# Designing an antibody against a mycobacterial DUF4178 protein

Our target is a DUF4178 domain-containing protein from Mycobacterium, possibly just one domain of it.

Target sequence: MRGSVTFREGPFVWWEHLLEGGDQPIWFSVEEDDGRLELAMWITRKDVPLRPGDPYVVDGAMFHETERGRASYTTEGTTGLPAGGEMEFVDCTNEDETVLLSFERWAPDMPWEVSTGKAVSPGELTVYAAPPPSPA

Starting antibody Fv, numbered sequentially along each chain: VH: QVQLQQSAAELARPGASVKMSCKASGYTFTDYAMHWIKQRPGQGLEWIGYISPDNGNTEYNQKFRDKTTLTADKSSSTAYMQLSSLTSEDSAVYYCARKLIFRSFLYYWGQGTLVTVSA VL: QAVVTQESALTTSPGETVTLTCRSSTGAVGEDYYANWVQEKPDHLFTGLIGGTSNRLPGVPARFSGSLIGDKAALTITGAQTEDEAIYFCALYTKRVRVFGGGTKLTVL

Co-folded model of the target and the binder:
Amino acid sequence: MRGSVTFREGPFVWWEHLLEGGDQPIWFSVEEDDGRLELAMWITRKDVPLRPGDPYVVDGAMFHETERGRASYTTEGTTGLPAGGEMEFVDCTNEDETVLLSFERWAPDMPWEVSTGKAVSPGELTVYAAPPPSPA
Amino acid sequence: QVQLQQSAAELARPGASVKMSCKASGYTFTDYAMHWIKQRPGQGLEWIGYISPDNGNTEYNQKFRDKTTLTADKSSSTAYMQLSSLTSEDSAVYYCARKLIFRSFLYYWGQGTLVTVSA
Amino acid sequence: QAVVTQESALTTSPGETVTLTCRSSTGAVGEDYYANWVQEKPDHLFTGLIGGTSNRLPGVPARFSGSLIGDKAALTITGAQTEDEAIYFCALYTKRVRVFGGGTKLTVL
């Protein structure tokens, strides 16, 4: 795990962890809800020139927005992101909830970054990431 | 498409028990908790609790802890709610519901099961 | 334990703007809770409208919007239509706590 981002929005906290992958960086998101871990794997899509508000068609699939908002964040390790600040996000899914699409802007003067993702089962954890870091 | 199909209406006598079902389709049943909600006429909605079908874990609103039992059958993708020791206060419509992916609010709702308790 | 309060009934006319409110007896929406708005039409037809206090859910008409007014959640219908006659429930929630209001019956005449 090369780096991490901690997000805060109101009463909610969640994490994204940057993993060393083969040919491209992989992000791993972690959130707890209903006593369960909600996990997803993400790939940055520099090939997708969409912005929030465009028609969301990626890889031949249609997506719709599920949430947009702002969160404060802090970073650890090597992420290529600012050390902390306020970020904006727009989250989307396709009709059957099998693929995720996300837009993130890490500062007002930065471009939107586009990612696609999918939910990860607990059995896949040992392939992609260590457990979330403890306070050290 | 996510669908939650609930069992037919129930007519029961005071002191009896009823068990209703919620069959899920269009998604992986074990990936989401199933929530249950009570609606009495003119009384609004009350959250009863949830079951995680993956591991069987439950959480109940304290008001309903001694009234309800939530179970799930992974092989049939069906969640169940049993109400015990029925009284007239249990006459209501009961809904199963599921949250939207990675969100904390209920989005997908079943059509409801009417329970009528009469002497 | 929190009690969630909504107006019991409101009346509006087609084309008018109407705002429904939702408050907690404990805590504040935005700081302590998110709000979820759900519409109930006849035959127990429930449709989610707003989640995360202000996020319009998939398929919801643009005339519906969610916001904060002070420490309350608000649902605004801009240009109400006769089909908007329904009962509107607010749920205030965290990851572990979920409390519904009594609902607001909206009449559109």

Every structure here, and every gain, loss or tie, is a computed estimate rather than a measurement.

## Round 1: Light Thr94Tyr and Lys95Gly

We begin in CDR-L3, where light Thr94 grazes target Phe12 and light Lys95 rests against target Phe12 and Glu32. We substitute tyrosine and glycine, respectively.

The predicted effect is neutral. Neither new residue holds a contact, and light Tyr34 loses a hydrogen bond to target Glu9, so these interactions may contribute little. We keep the starting design as the parent sequence.

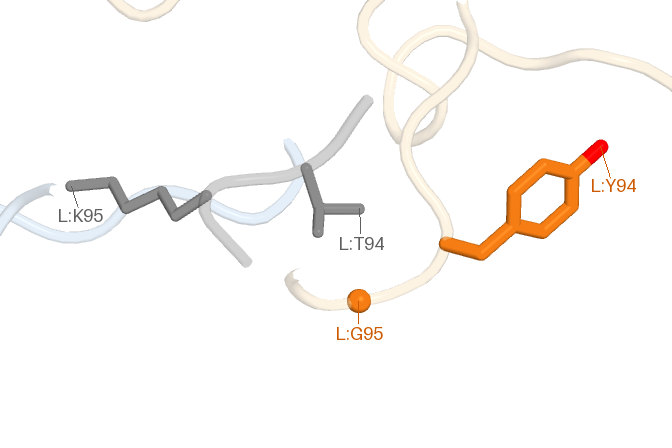
Light Thr94Tyr and Lys95Gly, with old side chains gray and new ones orange; target residues, blue in other close-ups, are too distant to appear. Here and below, any dashes link polar atoms that lie close in one sampled model; the text goes by what most predictions agree on, which may be fewer bonds.

## Round 2: Light Gly30Gln

Light Gly30, in CDR-L1, brushes target Gly10. With glutamine here, the predicted effect is negative. No reliable pose emerges, so we can only speculate that the loop needs glycine's flexibility.

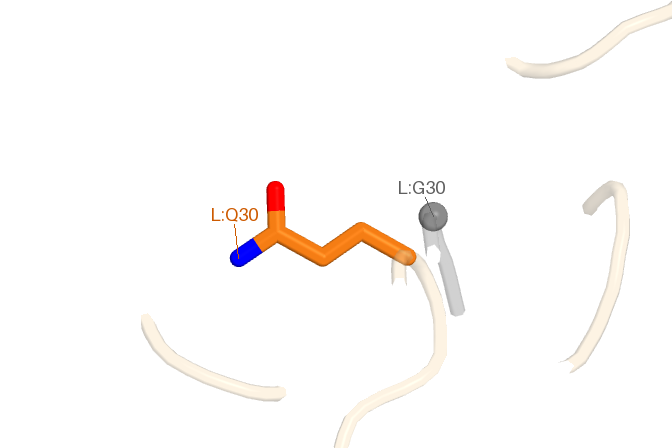
Light Gly30Gln overlaid on the parent pose, with no target residue near enough to show.

## Round 3: Heavy Ser104Asp

Heavy Ser104, in CDR-H3, has no lasting target contact. Substituting aspartate has a negative predicted effect. The pose is again uncertain, though an added acid may be unwelcome near target Asp33.

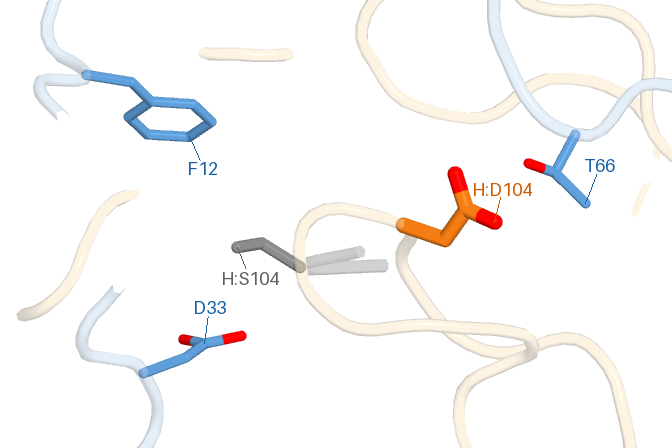
Heavy Ser104Asp overlaid on the parent pose, with target Phe12, Asp33 and Thr66.

## Round 4: Heavy Tyr50Lys

In CDR-H2, heavy Tyr50 lies against target Asp34 and hydrogen-bonds to its backbone. What if we put lysine there?

The predicted effect is negative, and the variant cannot be placed with confidence. A complementary charge apparently does not replace the ring and its hydroxyl.

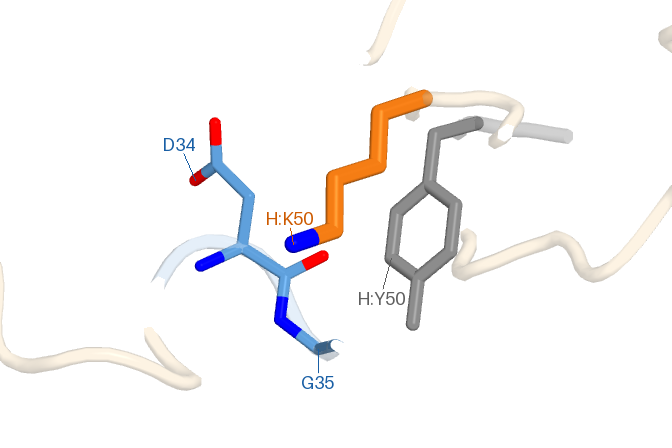
Heavy Tyr50Lys with target Asp34 and Gly35.

## Round 5: Light Tyr34Phe

Light Tyr34, in CDR-L1, contacts target Glu9 and Phe12 and hydrogen-bonds to Glu9's side chain and backbone. Phenylalanine removes just the hydroxyl.

Here the predicted effect is positive. The hydrogen bonds go, but the ring keeps its neighbors and adds target Pro11. This patch probably rewards nonpolar packing more than hydrogen bonding. The variant becomes the parent sequence.

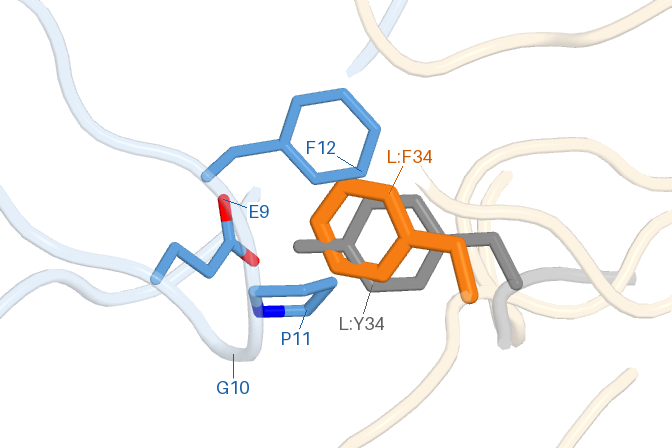
Light Tyr34Phe with target Glu9, Gly10, Pro11 and Phe12.

## Round 6: Heavy Tyr50Asp and Phe102Tyr

Heavy Tyr50, now packing and bonding along target Asp34 and Gly35, becomes aspartate. Heavy Phe102, which meets target Phe12, Glu31 and Asp33 from CDR-H3, becomes tyrosine.

Together they have a negative predicted effect. Heavy Tyr102 trades target Phe12 for Glu38, while heavy Asp50 and Glu59 sit near the like-charged target Asp34. Repulsion and the loss of the ring at heavy 50 are plausible causes, but we cannot separate the substitutions.

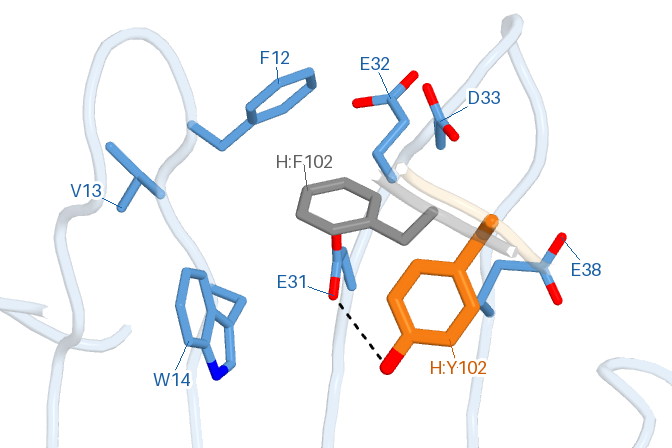
Heavy Phe102Tyr with target residues including Phe12, Glu31, Asp33 and Glu38.

## Round 7: Light Tyr33Val

Back in CDR-L1, light Tyr33 only skims target Pro11. For valine, the predicted effect comes out negative. It skims target Gly10 and Pro11, while light Thr94 loses its contact with that proline. Perhaps the larger ring helps position neighboring residues.

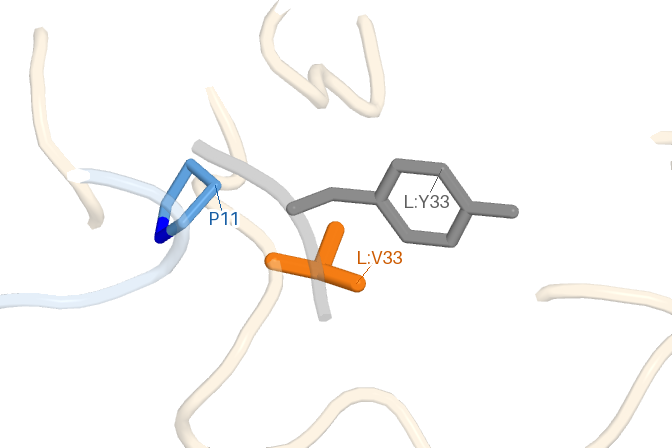
Light Tyr33Val with target Pro11.

## Round 8: Heavy Ile101Val

Heavy Ile101, in CDR-H3, leans on target Thr66 and Glu67. Valine is one methylene smaller.

This predicted effect is positive. Valine retains only target Glu67, and light Asn55 stops packing against target Arg68. These lost contacts do not explain the gain, though a smaller side chain may fit more easily. We carry valine forward.

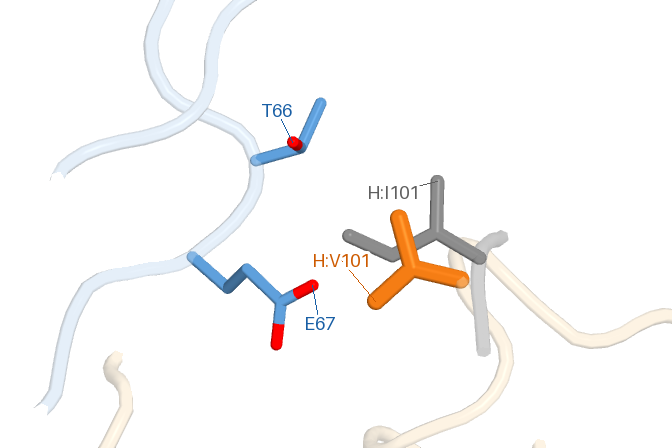
Heavy Ile101Val with target Thr66 and Glu67.

## Round 9: Heavy Phe102Thr

Next door, heavy Phe102 contacts target Phe12, Trp14, Glu31 and Asp33. We try threonine, and the predicted effect is positive.

Threonine still meets target Glu31 and Asp33 and adds a hydrogen bond to Glu38. A compact hydroxyl-bearing residue likely suits this acidic cluster better than a bulky ring. It joins the parent sequence.

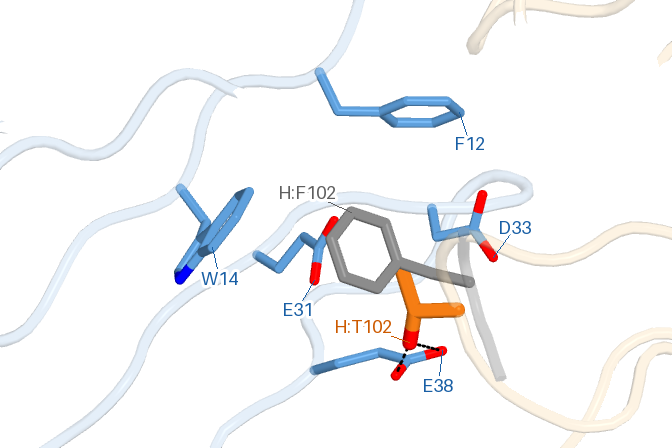
Heavy Phe102Thr with target Phe12, Trp14, Glu31, Asp33 and Glu38.

## Round 10: Light Asp32Ser

Light Asp32, in CDR-L1, makes glancing contact with target Pro11. Serine gives a neutral predicted effect. Its contact is equally faint, suggesting the charge matters little here, and aspartate stays.

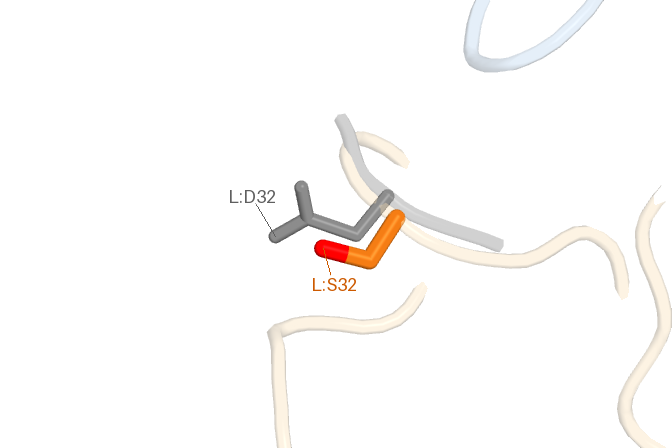
Light Asp32Ser, with no target residue within drawing distance.

## Round 11: Heavy Asp31Trp and Asp54Glu

Both positions face target Arg36. Heavy Asp31, in CDR-H1, hydrogen-bonds to it through the backbone, and heavy Asp54, in CDR-H2, packs against it and forms a salt bridge. They become tryptophan and glutamate.

For the pair, the predicted effect is positive. Those interactions survive, while heavy Trp31 reaches target Ala119 and heavy Glu54 reaches target Pro122. Heavy Thr102 also gains a hydrogen bond to target Asp33. The larger side chains plausibly help by extending the interface, though neither can be credited alone. Both enter the parent sequence.

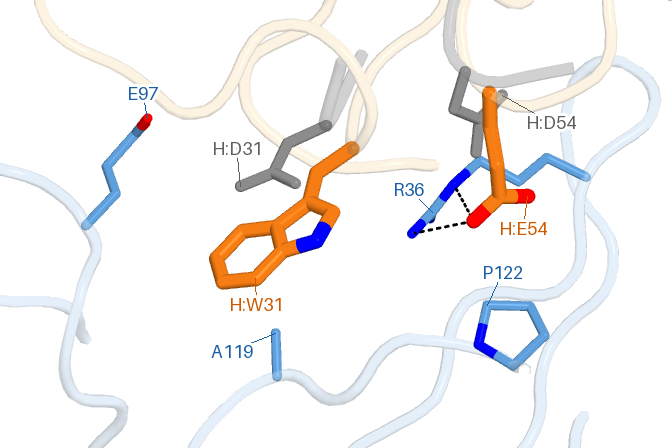
Heavy Asp31Trp and Asp54Glu with target Arg36, Glu97, Ala119 and Pro122.

## Round 12: Heavy Arg98Asn

At the base of CDR-H3, heavy Arg98 forms a salt bridge with target Glu97. Asparagine is shorter and uncharged.

The predicted effect is strongly negative. Asparagine holds no target contact, and packing against target Thr66, Ala119 and Pro122 disappears too. The bridge probably anchors this whole side of the interface.

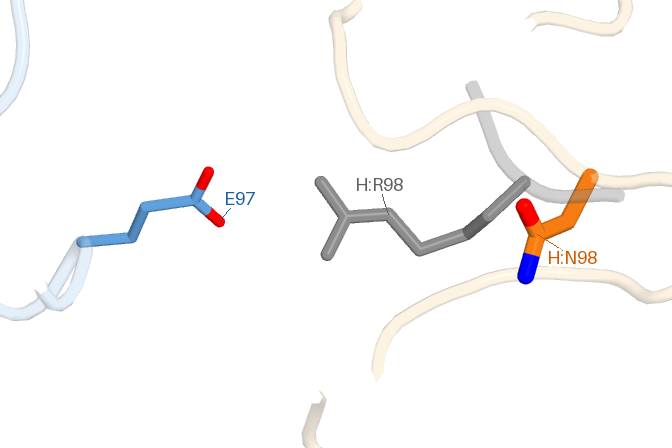
Heavy Arg98Asn with target Glu97.

## Round 13: Heavy Val101Ile and light Arg98Thr

Heavy Val101, against target Glu67, returns to isoleucine. Light Arg98, which forms a salt bridge from CDR-L3 to target Asp34, becomes threonine.

We see a large negative predicted effect. Isoleucine regains target Thr66, but light Thr98 has no steady partner. Losing the bridge is a likely cause, although isoleucine was already the less favored residue and may share the cost.

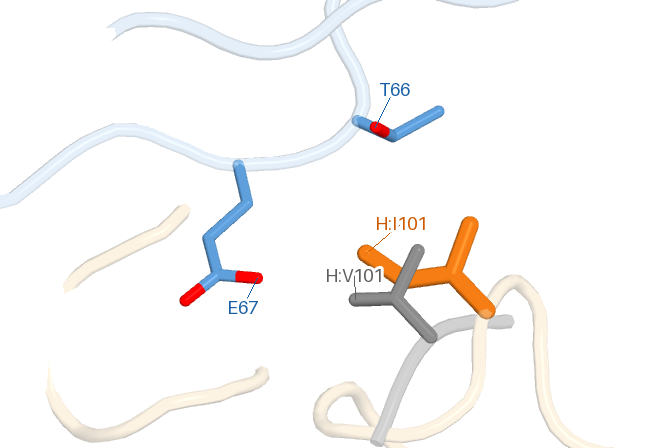
Heavy Val101Ile with target Thr66 and Glu67.

## Round 14: Heavy Tyr27Glu

Heavy Tyr27, in CDR-H1, just reaches target Glu97. With glutamate, the predicted effect is sharply negative.

The new residue makes no stable target contact, and heavy Arg98 loses its bridge to target Glu97. The added acid may repel that glutamate or compete for the arginine, or the ring may have supported the loop.

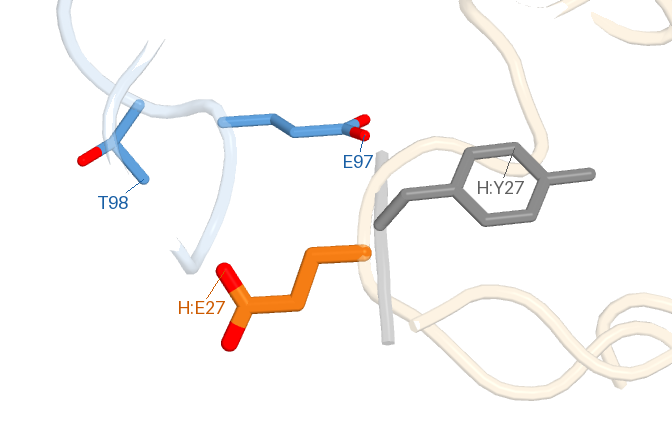
Heavy Tyr27Glu with target Glu97 and Thr98.

## Round 15: Heavy Asn57Tyr

Heavy Asn57, in CDR-H2, hydrogen-bonds to the backbone of target Gly35. The predicted effect of tyrosine is negative. It packs against the glycine without that bond, and heavy Tyr50 loses its own packing there. This exposed backbone seems to prefer a small polar partner at heavy 57.

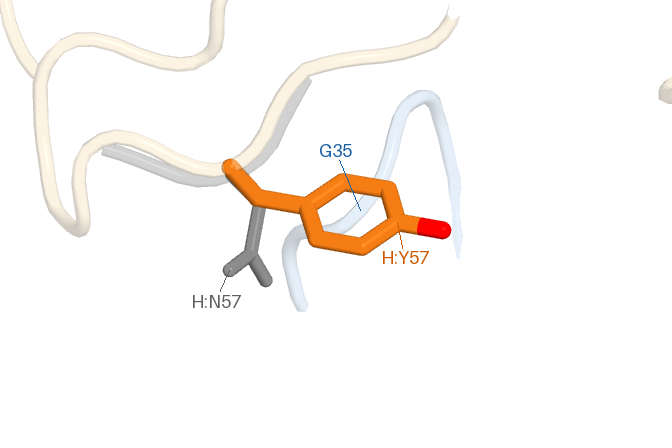
Heavy Asn57Tyr with target Gly35.

## Round 16: Light Tyr93Met

Light Tyr93, in CDR-L3, rests on target Phe12. We substitute methionine, and the predicted effect is strongly negative.

Methionine still touches target Phe12, but heavy Thr102 loses both its packing there and its hydrogen bond to target Asp33. The rigid aromatic ring may organize this junction in a way a flexible side chain cannot.

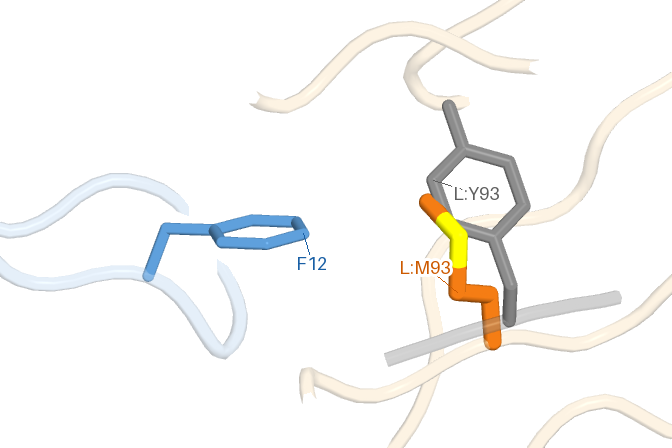
Light Tyr93Met with target Phe12.

## Round 17: Heavy Tyr32Phe

Heavy Tyr32, in CDR-H1, lightly contacts target Glu97. Changing it to phenylalanine is neutral in predicted effect. The ring now packs against that glutamate, and the hydroxyl appears dispensable. The parent sequence stands.

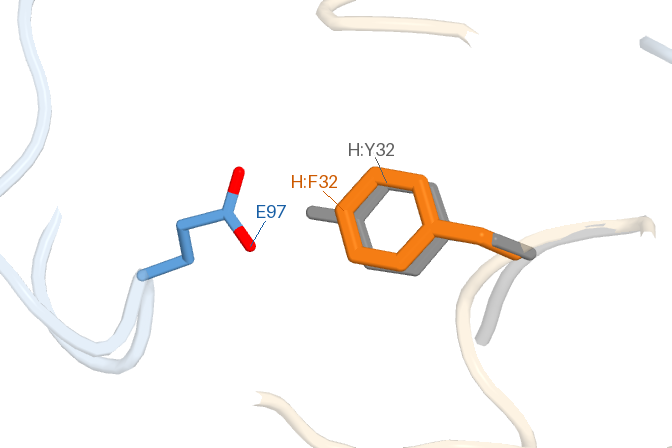
Heavy Tyr32Phe with target Glu97.

## What this target wants

The best design combines light Tyr34Phe with heavy Asp31Trp, Asp54Glu, Ile101Val and Phe102Thr. Relative to the start, the predicted effect is strongly positive, and the interface is modelled with confidence.

Final sequence: VH: QVQLQQSAAELARPGASVKMSCKASGYTFTWYAMHWIKQRPGQGLEWIGYISPENGNTEYNQKFRDKTTLTADKSSSTAYMQLSSLTSEDSAVYYCARKLVTRSFLYYWGQGTLVTVSA VL: QAVVTQESALTTSPGETVTLTCRSSTGAVGEDYFANWVQEKPDHLFTGLIGGTSNRLPGVPARFSGSLIGDKAALTITGAQTEDEAIYFCALYTKRVRVFGGGTKLTVL

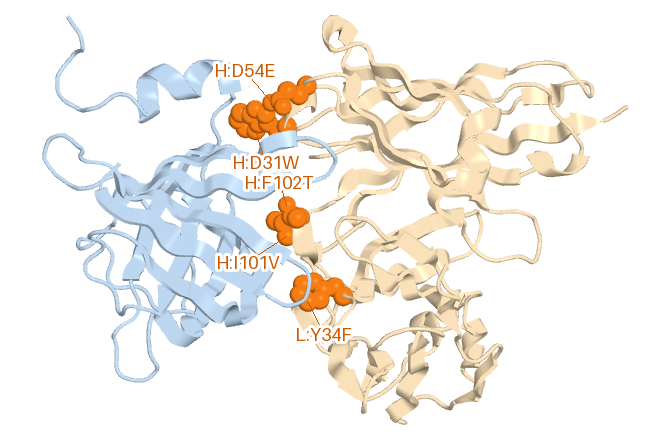
The final complex, with the target pale blue, the antibody pale orange and the substituted side chains as orange spheres.

The predictions favor well-placed positive charges against this acidic surface. Keep heavy Arg98 for target Glu97 and light Arg98 for target Asp34. Heavy Lys99 and Arg103, never varied, also form salt bridges, the former to target Asp33 and Asp34, the latter to target Glu9, Glu31 and Glu67.

Around target Pro11 and Phe12, they favor aromatic rings: light Phe34 and Tyr93. Along target Asp34 and Gly35, they favor heavy Tyr50 and Asn57 as backbone hydrogen-bond partners. CDR-H3 does best with compact heavy Val101 and polar heavy Thr102, while heavy Trp31 and Glu54, tested only together, reach past target Arg36 to Ala119 and Pro122.

Finally, the predictions argue against acids at heavy 27 and 104, either charge at heavy 50, a bulky ring at heavy 57, and giving up light Gly30 or Tyr33. Even residues that scarcely touch the target may hold the interface in shape.